# A minibinder around the tryptophan pocket of a bacterial replication protein

A tryptophan marks the site on this target, a bacterial replication protein. With two phenylalanines, a proline and an alanine, it forms a hydrophobic pocket beside the target's strands.

Target sequence: MTPTSSRIQRVRQAGSEHQVVTVQSPKQASARYCKRPCPDCPWRVDAVGKWPAEAFRASAETAYDMATHTFACHSAGATNPRLCAGFLLRGADHNLSVRLERMHGRVGSDVEDGGQILYPSYVAMAVANGVPSNDPALQACRESYFEAQQVDSGEQ

Starting binder: QRRRERELEGLSRRERRAFRELEASPVTTYEQFASRKNYKKLYEGANEESKEFLRKVNPKMAEALQ

Structure prediction before any mutation:
Amino acid sequence: MTPTSSRIQRVRQAGSEHQVVTVQSPKQASARYCKRPCPDCPWRVDAVGKWPAEAFRASAETAYDMATHTFACHSAGATNPRLCAGFLLRGADHNLSVRLERMHGRVGSDVEDGGQILYPSYVAMAVANGVPSNDPALQACRESYFEAQQVDSGEQ
Amino acid sequence: QRRRERELEGLSRRERRAFRELEASPVTTYEQFASRKNYKKLYEGANEESKEFLRKVNPKMAEALQ
């Protein structure tokens, strides 16, 4: 029988005031995802400092090659999590779960930055928020296609 | 469909295995940033199984909500 409701699998402390919550949620006919960055989305440059370095350290695996855990919008809650728009735009290029959802057409091409300035990659976001650039958690993070295009062309 | 099959043929053995495993999974796994202020929202919106888990993980906060 297919699961019908979400389950919290893990809660990790991220400093004194925050957590990173791991949620398993039943697959849907269409993936649930945000089309624009939410208020205080960590991927927004104007959110710098609002989330602790420990949260970025704990969630870095979402940006590893072949990673299966995804990055959810913080405002969606645990009952019906949604993929974060910033993640889809800048952090998910090598994420296996997101690649699968895109191959099946459940995540579309309708995600936009909504006029917000976003970090170019997970590593850039984490470093801006206090994770040392040489932190072991960041070493397996993959470069985003957005970031690679900026370096290669310099004009885009 | 033929182009998709050719593209899938370009995947490594490791990638093909991983996609098969994910396809068989009934769930998607999310990492979600939260604050202690958001614990109440998480608790109140959670099904009973998840509430039991939240009570085990943070019993002081769960007690405060009762």

The binder's single strand pairs with the target backbone and sets binder F33 against that tryptophan, target W51, while helices cover the flanks. All structures and changes in binding described here are computed, and none is confirmed by measurement. Each variant adds mutations to the working design, the best binder so far, and they carry forward only if the prediction improves.

## The strand and its flanks

For the binder carrying R36->S/N47->K, predicted association is on par with the starting design. In the loop after the strand, serine keeps the backbone hydrogen bond to target E17 but loses arginine's packing there. In the next loop, lysine gives up hydrogen bonds to target S5 and S6 and approaches the like-charged target R7, at no apparent net cost.

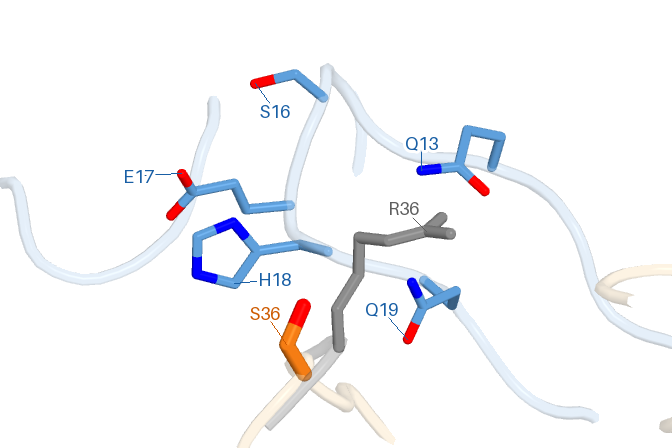
R36->S near target E17, with the old side chain gray, the new one orange and target residues blue. Only one of the repeated predictions is pictured each time, with dashes for its possible hydrogen bonds; some don't hold up in repeat predictions, and the text doesn't count them.

The sequence containing F19->R/E49->D is predicted to bind about as tightly as before. On helix 2, binder F19 covers target L96, R99, L100 and M103, whereas arginine reaches only L100. On helix 4, the shorter aspartate loses the salt bridge to target R7. The contacts do not explain why these losses are tolerated.

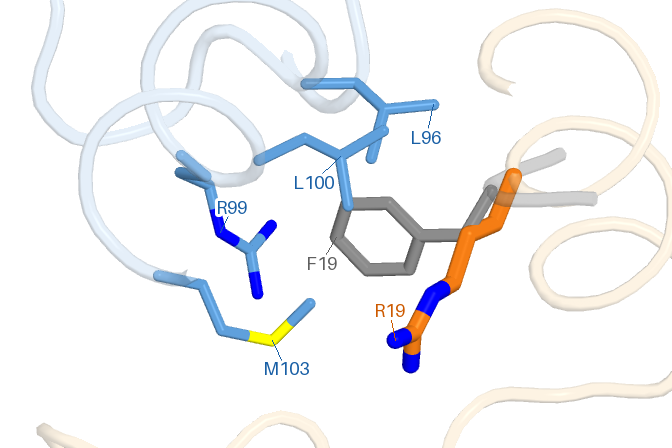
F19->R beside target L96, R99, L100 and M103.

Should the binder carry E15->Q/Q32->D, its affinity is expected to hold steady. Glutamine on helix 2 still rests on target M66 but cannot form the salt bridge to target R99. Aspartate preserves strand pairing with target V21 while dropping hydrogen bonds to the backbone of target C73 and G77, which therefore seem dispensable.

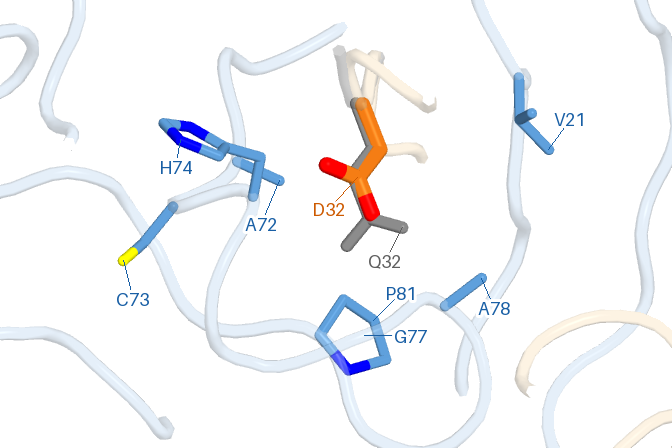
Q32->D among target V21, A72, H74 and G77.

The computed verdict on R36->P/N47->S is affinity-enhancing, and this variant becomes the working design. Proline lies against target E17 without the backbone hydrogen bond, and serine lets go of target S5 and S6. Meanwhile, binder N38 and Y39 gain hydrogen bonds to target H74 and Q19, respectively. Proline may stiffen the loop and position these neighbours, although neither mutation is tested alone.

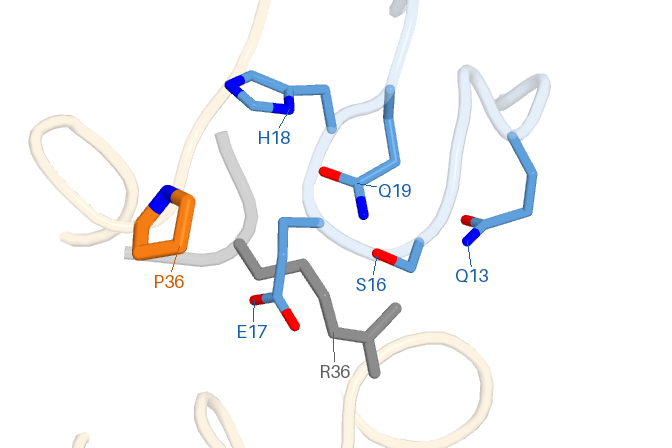
R36->P near target E17, H18 and Q19.

With Q32->F/A34->P, modelled association is disfavored relative to the working design. Phenylalanine trades a hydrogen bond to target G77 for packing that extends to target V23 and A78. Proline, which has no amide hydrogen, loses the strand's backbone bond to target Q19. Broken pairing is a plausible cause, though the bulky ring may contribute.

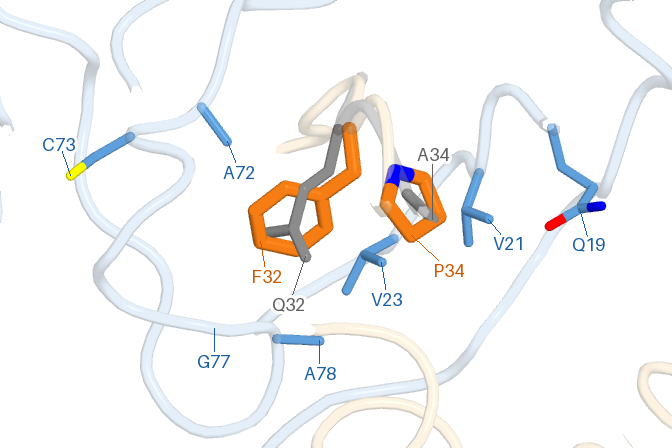
Q32->F/A34->P beside target Q19, V21, V23 and A72.

## Helix 3 and the surrounding surface

The sequence containing K41->S/G45->N binds with essentially unchanged tightness in the model. Serine on helix 3 gives up lysine's hydrogen bond and packing with target S75, while asparagine leans on target T79, which glycine only grazes. The changes may offset each other, or both may matter little.

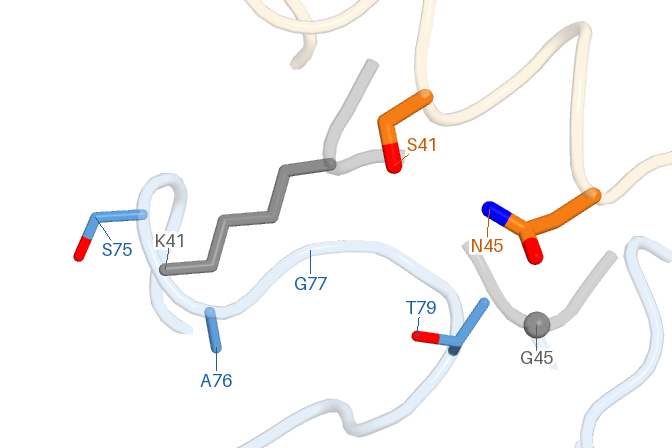
K41->S/G45->N along target S75, A76, G77 and T79.

Should the binder carry T28->R/Y43->F, its predicted affinity rises, so both mutations are kept. Arginine retains strand pairing with target S25, lies along target K27 and forms a salt bridge with target E101, despite the nearby target R106. Binder Y43 has no lasting target contact, but phenylalanine settles against target I8, V21 and A78. Either the new charge pair or the nonpolar packing could supply the gain.

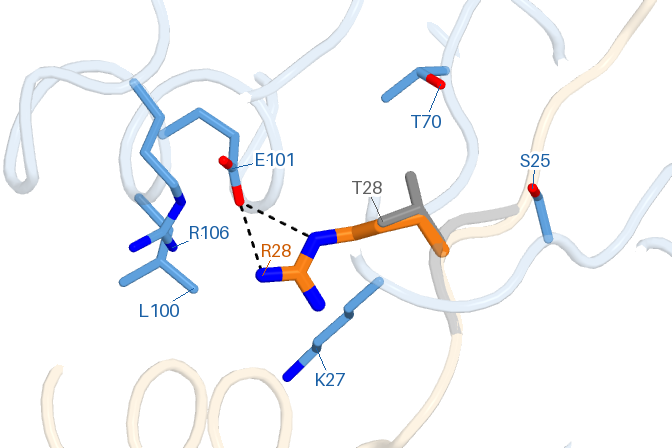
T28->R with target S25, K27, E101 and R106.

The prediction for E44->K/S50->G is affinity-reducing. The loop residue loses its backbone hydrogen bond to target T79, and glycine on helix 4 scarcely reaches target I8, on which serine rests. Glycine also tends to destabilize helices, which may add to the cost.

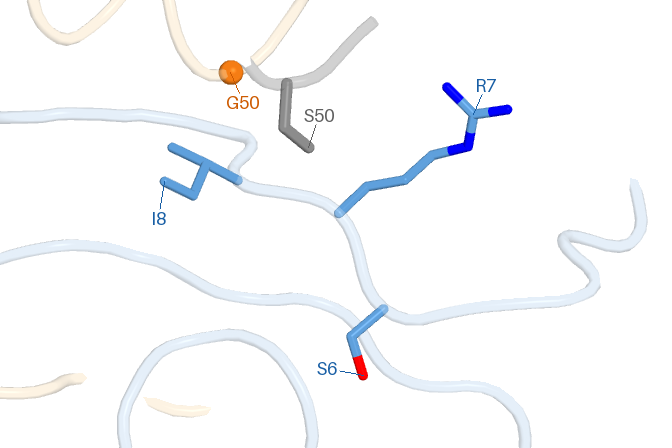
S50->G near target S6, R7 and I8.

## Helix 2 and the strand's exit

For the binder carrying R14->L/S35->A, predicted association is strongly disfavored. Leucine on helix 2 meets target M66 more fully than arginine does. Just beyond the strand, alanine loses serine's packing against target H18 and W51, and binder Y39 parts from target Q19. A disturbed pocket rim may be responsible, but the contacts do not fully explain so large a fall.

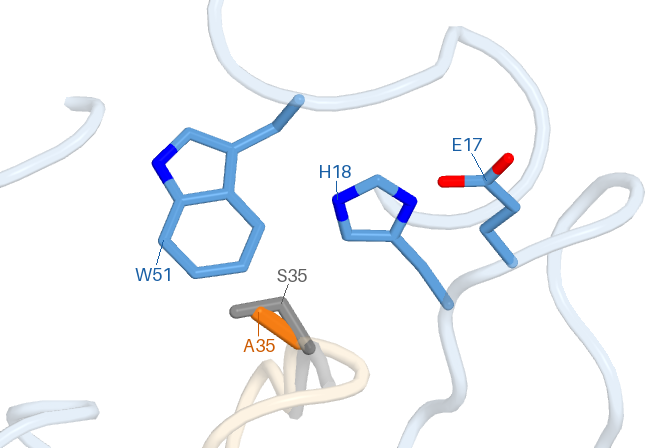
S35->A beside target E17, H18 and W51.

The sequence containing F19->L/M61->Q is predicted to bind more loosely. Leucine keeps target L96, L100 and M103 but loses R99, while glutamine on helix 5 replaces packing against target Q19 with a hydrogen bond. Since the earlier arginine at binder position 19 sheds more contacts without a net penalty, suspicion falls tentatively on losing the methionine.

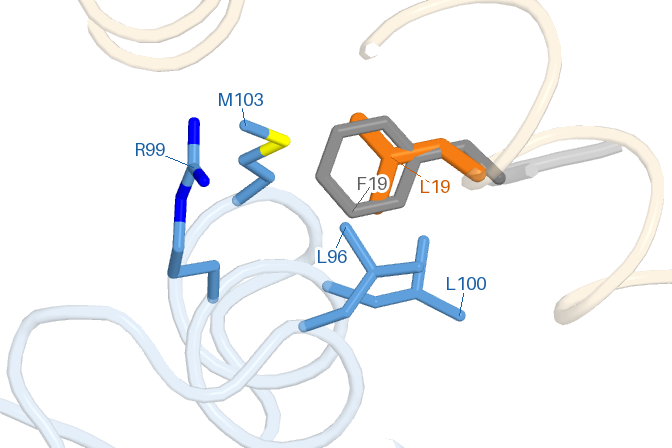
F19->L beside target L96, R99, L100 and M103.

## The target loop around A78 and T79

Should the binder carry Q32->M/A46->I, its computed affinity rises, and the pair joins the working design. Methionine exchanges glutamine's hydrogen bonds to target C73 and A76 for packing across target V21, V23, A72 and A78. Isoleucine makes a backbone hydrogen bond to target T79, which alanine only brushes. A flexible nonpolar chain plausibly suits the patch of valines and alanines, but the credit belongs to the pair.

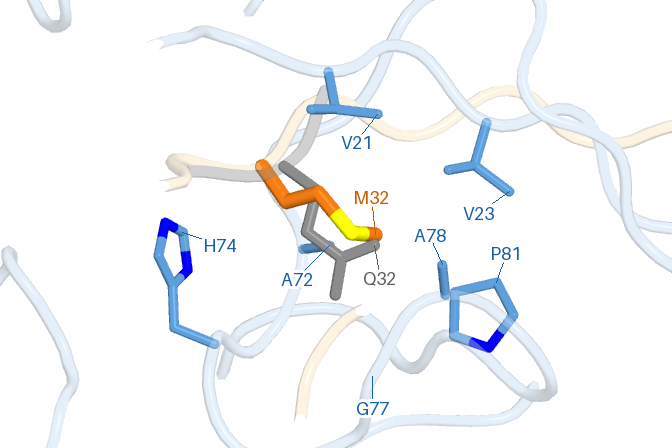
Q32->M among target V21, V23, A72 and A78.

The model classes E44->T/G45->S as affinity-neutral. Both loop positions lose their backbone hydrogen bonds to target T79, as does binder I46. These bonds thus appear inessential, which suggests that the earlier penalty for E44->K/S50->G comes from the glycine or from lysine's charge.

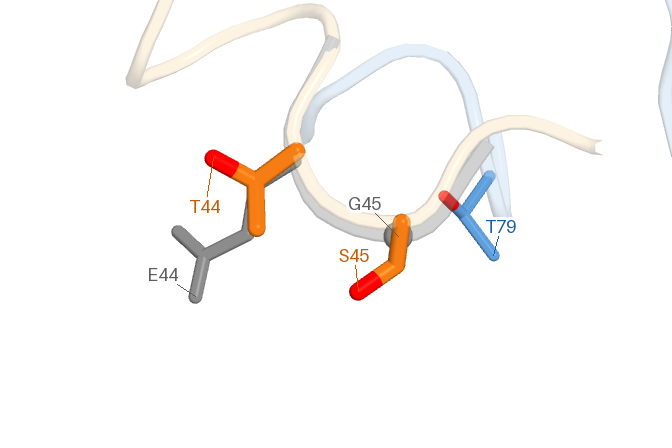
E44->T/G45->S beside target T79.

## The two ends of the strand and the flanking helices

With V27->L/F53->R, predicted association matches that of the working design. Leucine at the strand's entry keeps target P3 and Q24 but not S25. On helix 4, arginine replaces the ring's packing across target I8, Q9 and R10 with hydrogen bonds to the backbone of the first two, perhaps an even exchange.

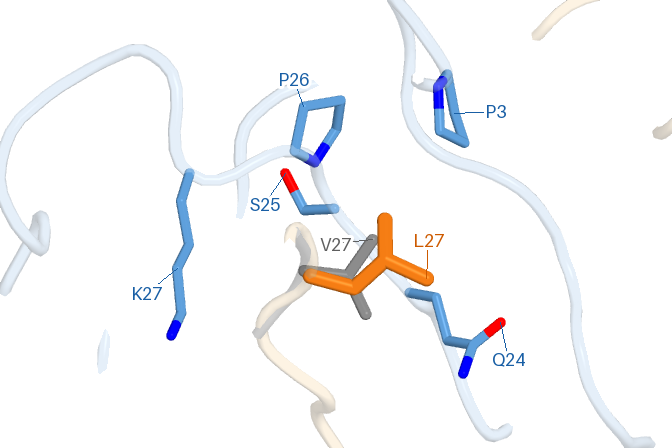
V27->L near target P3, Q24 and S25.

The sequence containing R4->V/F33->R is expected to bind with much the same tightness. Valine on helix 1 retains target M103 and adds target H104. In the pocket, arginine loses target P42 and H74 but still lies against target W51, A55, F56 and F71, and it forms hydrogen bonds to target S59 and the A55 backbone. Its aliphatic stem apparently stands in for the ring while its tip finds polar partners.

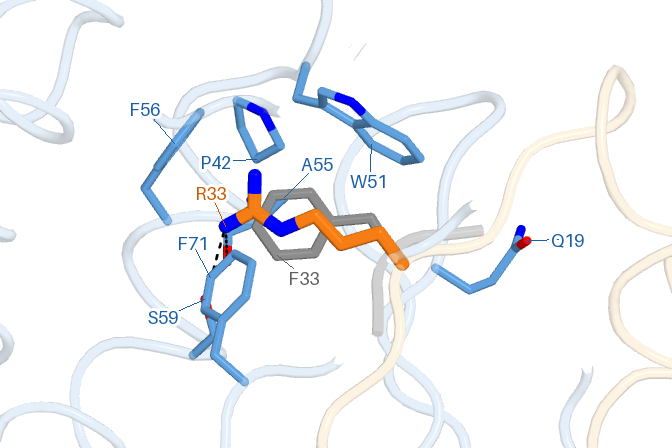
F33->R among target W51, A55, F56, S59 and F71.

Should the binder carry F19->D/P26->A, its modelled affinity falls. Aspartate gains a hydrogen bond to target H104 but keeps only target L100 of the ring's partners. Alanine preserves the backbone bond to target K27 but loses proline's contact with target T2 and P3. A short carboxylate may suit the largely nonpolar helix face less well than a long arginine, or the loop may need proline's packing and rigidity.

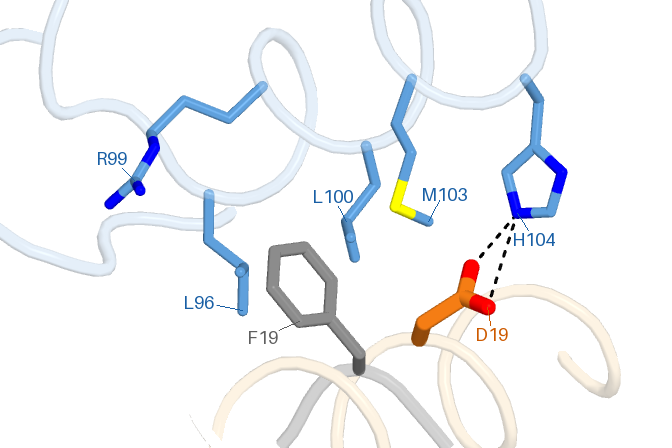
F19->D beside target L96, L100, M103 and H104.

The computed verdict on V27->A/F53->L is affinity-neutral. Alanine only skims target P3, Q24 and S25, where valine packs, and leucine keeps target I8 while losing Q9 and R10. Either these contacts contribute little, or gains elsewhere compensate, such as a salt bridge from binder K60 to target E17.

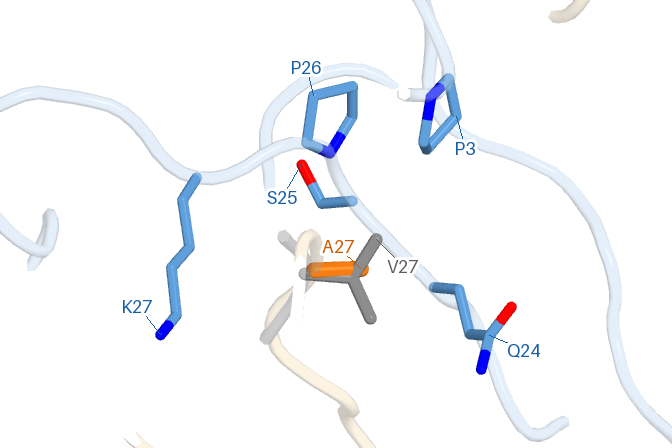
V27->A near target P3, Q24 and S25.

## The whole interface

The best design combines T28->R/Q32->M/R36->P/Y43->F/A46->I/N47->S and is predicted to bind far better than the start, with a confidently modelled interface.

Final binder: QRRRERELEGLSRRERRAFRELEASPVRTYEMFASPKNYKKLFEGISEESKEFLRKVNPKMAEALQ

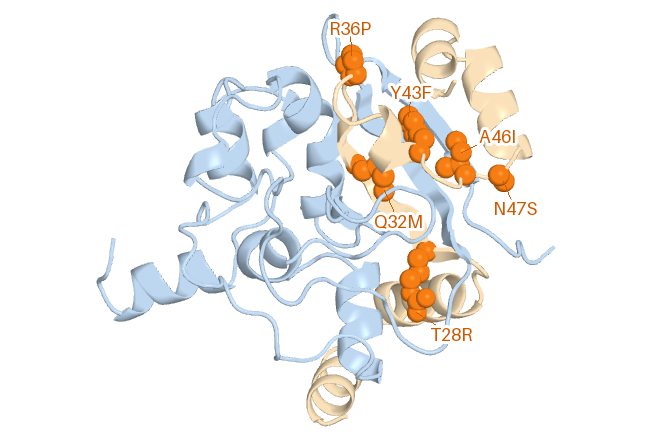
The final complex, with the target pale blue, the binder pale orange and side chains that differ from the start as orange spheres.

The predictions favor a binder strand that stays paired with the target through position 34. Along it they favor arginine at 28, within reach of target E101, and flexible, nonpolar methionine at 32. Beyond it they favor proline at 36 and phenylalanine at 43, alongside I46 and S47, although each preference rests on paired mutations. The target W51 pocket accepts phenylalanine or arginine at binder position 33. Binder L22, Y30 and E31 make extensive contacts, the last through salt bridges to target R10 and R12, but are never varied.

Binder positions 27, 45 and 53 tolerate the substitutions tried. With the same caution about pairs, the predictions argue against proline at 34, glycine at 50 and aspartate at 19, and for keeping binder P26, M61 and especially the combination of R14 and S35.